# Nanobody variants against a Halobacteriales ester cyclase

The target is an ester cyclase from Halobacteriales, or possibly one domain of it.

Target sequence: MKAKEQQFVTEVWNEGNFDRIGDMVSEAYTGHWFGFEDEPVDFDGFKEFIRAVRTGFPDFEMDVEFMFAEEDMIAIGFTAVGTHEGEFMGVPPTGKAGDPVPGIMIHRFENGKVVEGWAVWDALGLMQQLGVIPEKFSLASFLETTLNLTKQDVLKRTGRKA

Starting nanobody, numbered sequentially along the chain: QVQLQESGGGLVQAGGSLRLSCAKSGRTSSVKIMGWFRQAPGKEREFVAAITLRFVLTNYADSVKGRFTILRDKGMNTAYLQMNSLEPEDTAVYYCAASGDVDLGGEDYDFWGQGTQVTVSS

All structures and binding outcomes described here come from computation, not from experiment.

## CDR3 and its neighbours along the target's Met67 strand

The Val102Pro mutant ranks far higher than the starting nanobody and becomes the parent, the design on which further changes are made. In CDR3, Val102 lies against target Val64, Glu65, Phe66 and Met67 and forms a backbone hydrogen bond with Met67. Proline keeps that bond and the packing, except against Met67. The contacts alone do not explain so large a gain, but the proline ring may hold the loop in a shape suited to the target strand.

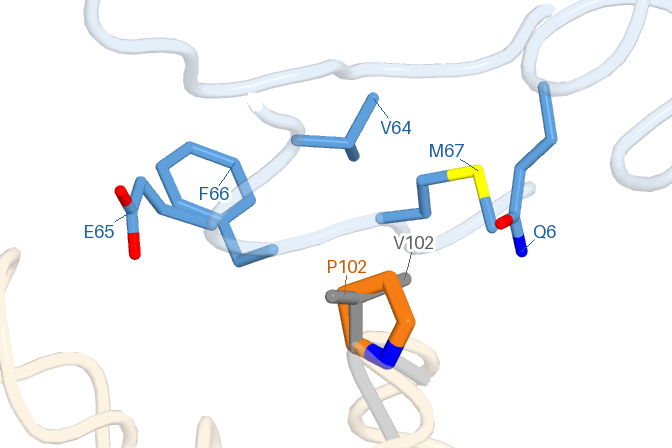
Val102Pro beside target Gln6 and Val64 to Met67, with the old side chain in gray, the new one in orange and target residues in blue. Each close-up shows one of several predicted models, with close polar atoms joined by dashes; some don't hold up in repeat predictions, and the text doesn't count them.

Thr52Ala + Leu57Val + Leu104Ile outperforms the parent in silico, and all three changes are carried forward. In CDR2, Ala52 only grazes target Glu65 and Phe66, whereas threonine rested on Phe66. Val57 keeps leucine's contact with Phe66 but loses Phe68 in this model. In CDR3, the binder's Ile104 retains a backbone hydrogen bond to target Met67 and adds packing on Phe68, while its Pro102 now reaches Gln6. Better hydrophobic fit may contribute, though no single change can be credited.

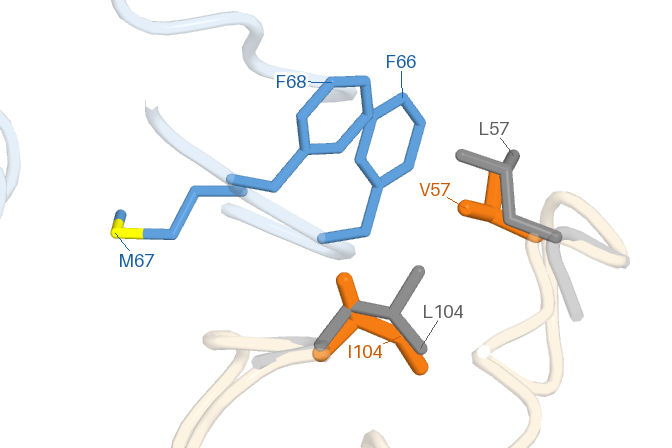
Leu57Val and Leu104Ile with target Phe66, Met67 and Phe68.

Ser30Gly + Gly100Arg + Gly105Glu + Glu107Arg is expected to be a stronger binder and takes over as the parent. Positions 30, 100 and 107 have no persistent contact with the target before or after. Gly105 has none either, but Glu105 forms a salt bridge with target Lys2, packs against Phe68 and hydrogen-bonds to the Ala69 backbone. The glutamate is the likeliest source of the gain, although indirect effects of the other changes cannot be excluded.

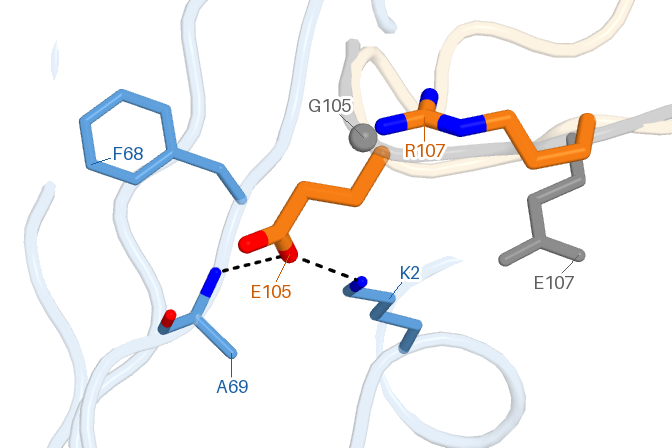
Gly105Glu and Glu107Arg, shown with target Lys2, Phe68 and Ala69.

Pro102Phe is expected to hurt greatly, so proline stays. Phenylalanine preserves the backbone bond to target Met67 and gains packing on that residue, but loses Glu65. The binder's Lys32, in CDR1, also gives up its salt bridge and packing with Glu65, contacting Val64 instead. The bulky ring probably disturbs the arrangement around Glu65 while removing the restraint that proline puts on the loop.

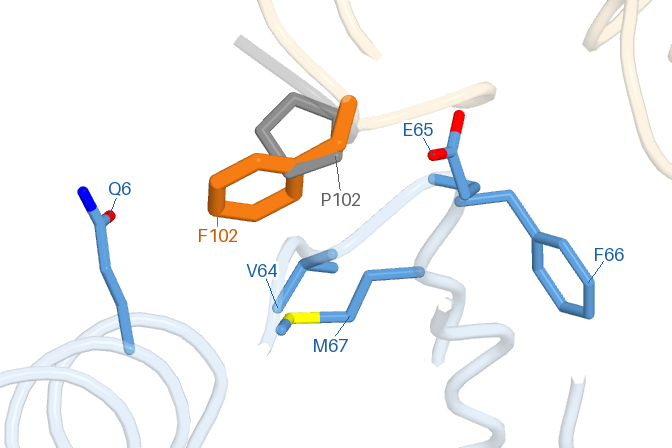
Pro102Phe next to target Gln6, Val64, Glu65, Phe66 and Met67.

## The CDR loops around target Glu65 and Phe66

Arg54Phe + Asp101Asn + Pro102Leu ranks far lower than the parent and is dropped. No reliable binding mode is predicted, so the new side chains cannot be assigned contacts. In the parent, Arg54 of CDR2 packs against target Glu65 and Thr79 and forms a salt bridge with Glu65, while Asp101 only brushes Gln6 and Met67. Losing the binder's Pro102 is a plausible cause, given the single changes at that position, but it is not isolated here.

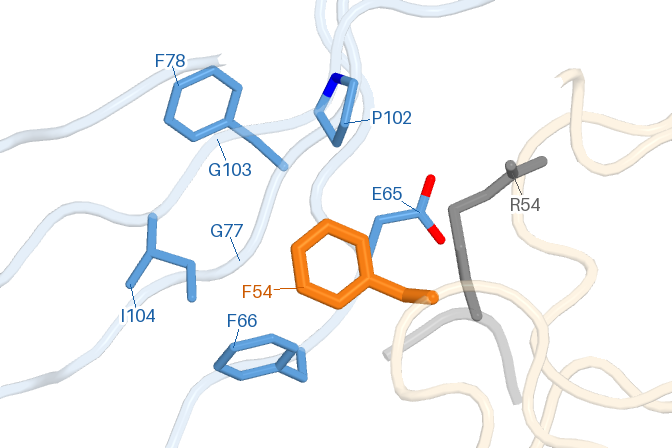
Arg54Phe, shown with target Glu65, Phe66, Gly77, Phe78 and Pro102 to Ile104.

The mutant Ala52Asp + Phe55Leu + Asp101Glu is far inferior by the score, and the parent is retained. Its position on the target is uncertain. The parent's Phe55, in CDR2, fits among target Glu65, Phe66, Gly77, Phe78 and Ile104, a largely nonpolar patch that leucine may fill less well. Asp52 would also bring a negative charge close to target Glu65. Either could contribute, and the effect of lengthening the peripheral Asp101 is unknown.

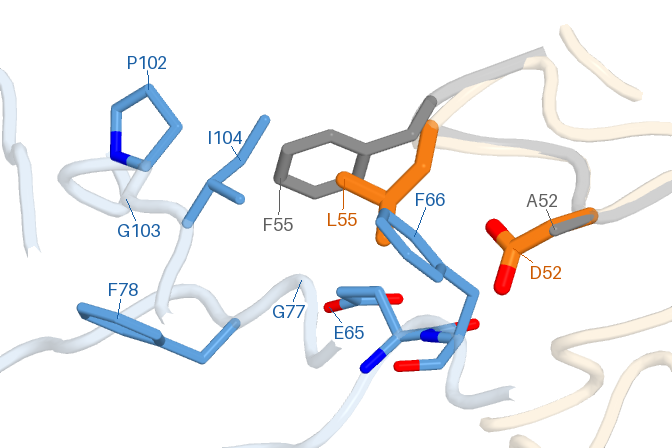
Phe55Leu and Ala52Asp laid onto the parent's pose, near target Glu65, Phe66, Gly77 and Phe78.

Arg54Gln ranks about level with the parent and is not adopted. Glutamine packs against target Glu65 and Thr79 as arginine does, but cannot form the salt bridge. That charge pair therefore seems dispensable, perhaps because the binder's Lys32 already pairs with Glu65. A long, neutral polar side chain appears to serve equally well.

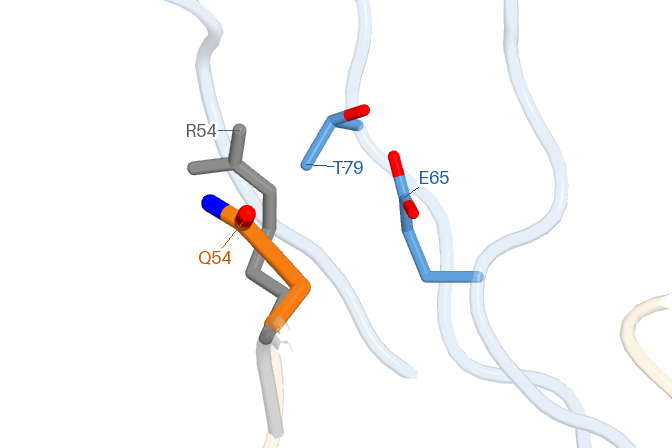
Arg54Gln with target Glu65 and Thr79.

Lys32Ser + Val57Gly + Asp101His underperforms by a wide margin in silico and is discarded. The prediction settles on no dependable complex. Serine is too short and uncharged to reproduce the salt bridges from Lys32 to target Asp63 and Glu65. Glycine removes the side chain of Val57, which in the current parent lies against both Phe66 and Phe68. These losses seem more consequential than replacing the lightly engaged Asp101, though their shares cannot be separated.

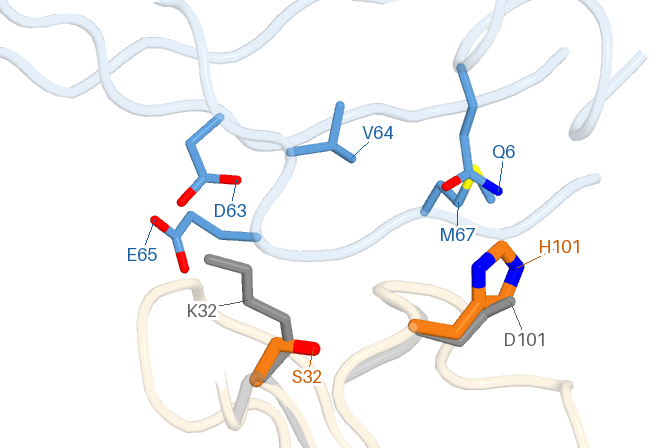
Lys32Ser and Asp101His laid onto the parent's pose, with target Gln6, Asp63, Val64, Glu65 and Met67.

## CDR3 near target Lys2, and the patch around binder residue 55

Pro102Leu + Asp103Pro + Ile104Val + Glu105Asp is expected to be a much weaker binder and is not kept. It has no well-defined docked position. The changes rewrite the CDR3 segment whose backbone bonds to target Met67. In the parent, Asp103 packs against target Lys2 and Met67 and joins Glu105 in pairing with the Lys2 charge. Moving the proline along by one residue removes that aspartate and may reshape the loop, while the shorter side chains at 104 and 105 may fall short of Phe68.

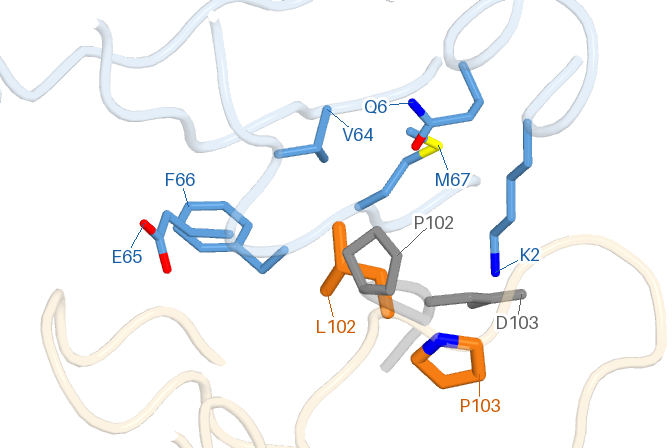
Pro102Leu and Asp103Pro, shown with target Lys2, Gln6 and Val64 to Met67.

With Lys32Phe + Phe55Tyr + Glu105Asp, the design ranks far lower, and the parent stands. Phe32 lies against target Asp63 and Glu65 but offers them no opposite charge. Tyr55 keeps most of the phenylalanine packing and gains hydrogen bonds to the backbone of target Phe78 and Gly103. Asp105 still pairs with Lys2 but misses Phe68 and Ala69. The losses at 32 and 105 may outweigh the new bonds, although tyrosine's own effect remains unresolved.

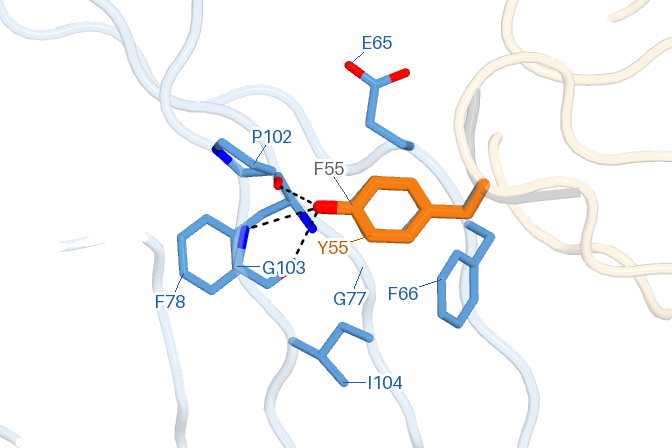
Phe55Tyr among target Glu65, Phe66, Gly77, Phe78 and Pro102 to Ile104.

On its own, Phe55Leu is inferior by the score, so phenylalanine remains. Leucine still touches target Glu65, Phe66, Gly77 and Phe78, but no longer reaches the target's Ile104. This suggests that hydrophobic character is not enough, and that the reach and flat face of the ring matter. The drop is smaller than when Ala52Asp and Asp101Glu accompany it, implying that one or both of those add a cost.

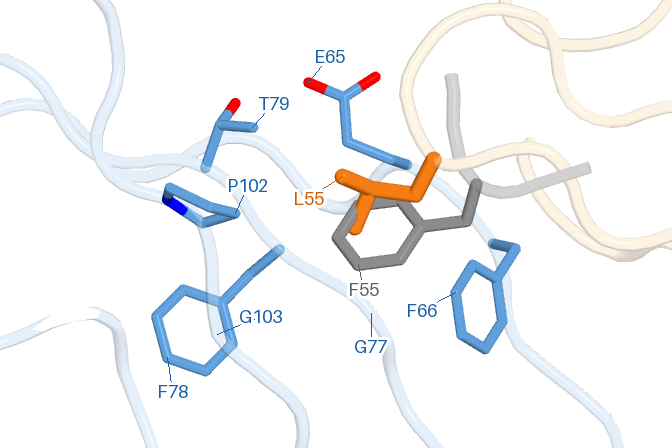
Phe55Leu with target Glu65, Phe66, Gly77 to Thr79, Pro102 and Gly103.

Asp101Tyr is expected neither to help nor to hurt, and the parent keeps its aspartate. Tyrosine packs against target Met67, where aspartate only skims Gln6 and Met67. The added contact brings no evident benefit. Since a small acid and a large aromatic fare alike, this CDR3 position probably lies at a tolerant edge of the interface.

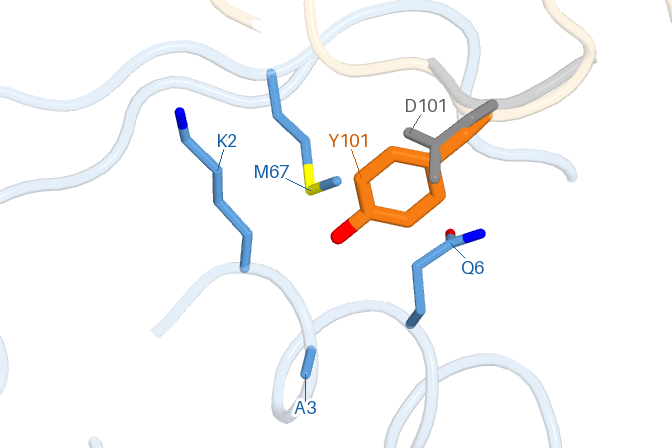
Asp101Tyr near target Lys2, Ala3, Gln6 and Met67.

Lys32Arg + Arg54Gly + Phe55Trp is expected to bind much more weakly and is set aside. Arg32 keeps the salt bridge to target Asp63 but loses Glu65. Gly54 scarcely meets Glu65 and leaves Thr79 uncovered. Trp55 gains contact with the target's Pro102 at the expense of Phe78, and the binder's own Pro102 loses its packing on Glu65. The shared theme is a retreat from target Glu65, which may explain the decline without identifying which change drives it.

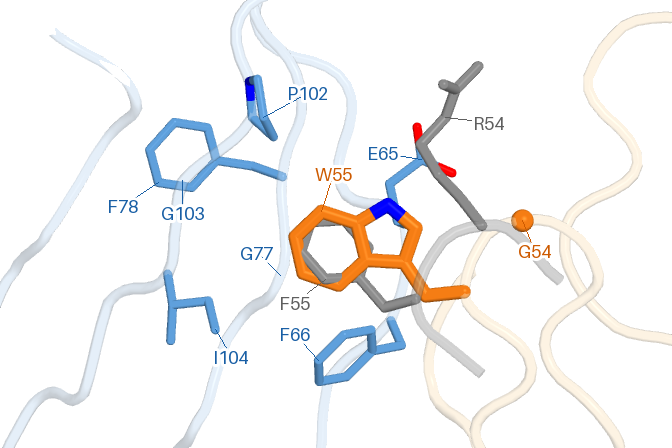
Phe55Trp and Arg54Gly beside target Glu65, Phe66, Gly77, Phe78 and Pro102 to Ile104.

## Contacts spanning target Asp63 to Ala69

For Lys32Arg + Phe55Met + Ile104Glu, the result is heavy underperformance in silico, and none of the changes is retained. The model finds no convincing placement. Methionine replaces the rigid ring at 55 with a flexible chain, and glutamate puts a charge where the binder's Ile104 rests on target Phe68. Both plausibly weaken nonpolar packing. Arginine may also miss target Glu65, as it does in the preceding mutant.

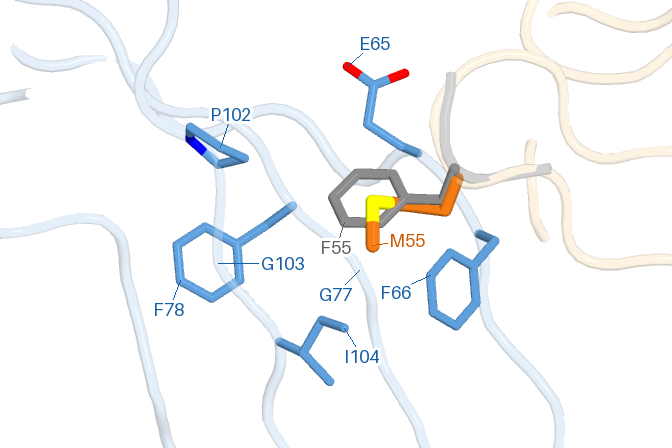
Phe55Met laid onto the parent's pose, among target Glu65, Phe66, Gly77, Phe78 and Pro102 to Ile104.

Ala52Ile + Pro102Val + Glu105Gly ranks far below the parent and is rejected. No trustworthy complex emerges. Two of the changes restore starting residues, removing the CDR3 proline and the glutamate that engages target Lys2, Phe68 and Ala69. Isoleucine also adds bulk where Ala52 sits just within reach of target Glu65 and Phe66, and it may crowd that space.

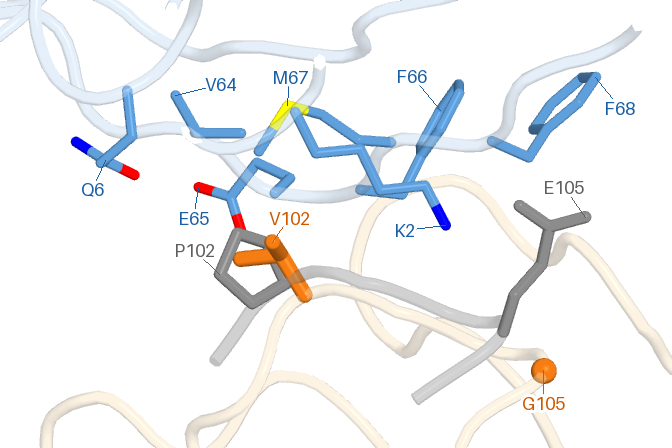
Pro102Val and Glu105Gly with target Lys2, Gln6 and Val64 to Phe68.

Val57Leu + Ser99Thr + Pro102Val + Glu105Gly is expected to be a weaker binder, leaving the parent in place. Leu57 covers target Phe66 and Phe68 just as valine does, and position 99 stays clear of the target. Val102 keeps the backbone bond to Met67 and packs there, but loses Gln6, while Gly105 forfeits all the glutamate's contacts. The reversions at 102 and 105 probably account for the decline. It is milder than in the preceding mutant, which hints that Ile52 is an extra burden, though the two also differ at 57 and 99.

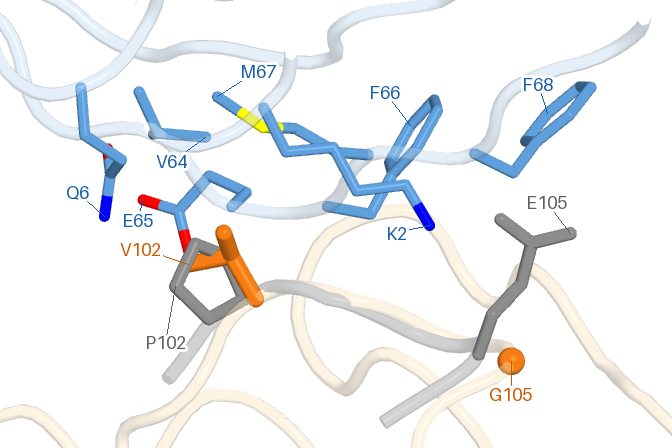
Pro102Val and Glu105Gly in the mutant that also carries Val57Leu and Ser99Thr, with target Lys2, Gln6 and Val64 to Phe68.

Phe55Leu + Pro102Phe + Ile104Glu + Glu105Leu is greatly inferior by the score and is not carried forward. Its binding mode is unresolved. The first two changes each rank lower on their own. The other two place an acid at the binder's contact with target Phe68 and a nonpolar side chain where Glu105 pairs with Lys2. The result is consistent with several mismatches accumulating.

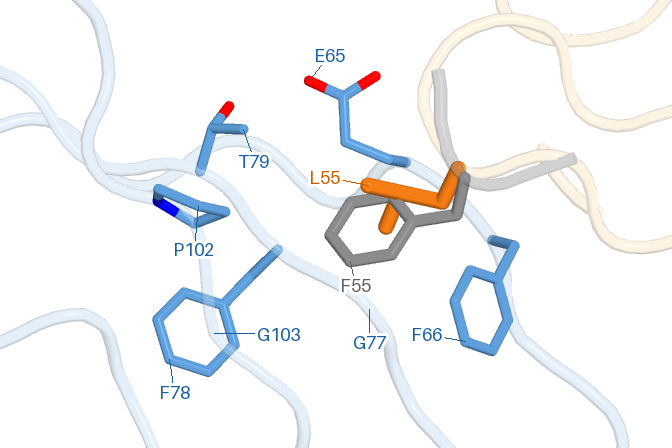
Phe55Leu laid onto the parent's pose, near target Glu65, Phe66, Gly77 to Thr79, Pro102 and Gly103.

## What the predictions favor at this site

The best design overall carries Ser30Gly + Thr52Ala + Leu57Val + Gly100Arg + Val102Pro + Leu104Ile + Gly105Glu + Glu107Arg. It ranks far higher than the starting nanobody, and its interface is predicted with confidence.

Final sequence: QVQLQESGGGLVQAGGSLRLSCAKSGRTSGVKIMGWFRQAPGKEREFVAAIALRFVVTNYADSVKGRFTILRDKGMNTAYLQMNSLEPEDTAVYYCAASRDPDIEGRDYDFWGQGTQVTVSS

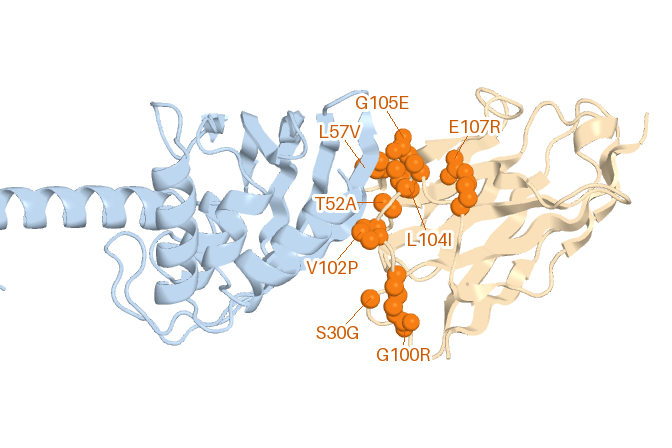
The whole final complex, with the target in pale blue, the binder in pale orange and side chains that differ from the start as orange spheres.

The predictions favor a binder that follows the target strand from Asp63 to Ala69, with CDR3 residues 102 and 104 making backbone hydrogen bonds to Met67. The clearest side-chain preferences, each supported by single changes, are proline at binder position 102 over valine or phenylalanine, and phenylalanine at 55 over leucine. The latter fills the patch formed by target Glu65, Phe66, Gly77, Phe78 and Ile104.

The remaining preferences rest mostly on contacts and combined changes. Binder Lys32 suits the acidic pair Asp63 and Glu65. Binder Asp103 and Glu105 complement target Lys2, with glutamate long enough to reach Phe68 and the Ala69 backbone as well. Aliphatic side chains at binder positions 57 and 104, here valine and isoleucine, cover target Phe66 and Phe68. There is some freedom at binder position 54, which accepts glutamine, and at 101, which accepts tyrosine.

The models argue against replacing the CDR3 proline, shrinking the ring at 55 or giving up the lysine's pairing with target Glu65. More tentatively, they disfavor bulk or negative charge at binder position 52, an acid at 104, and a shorter or uncharged residue at 105.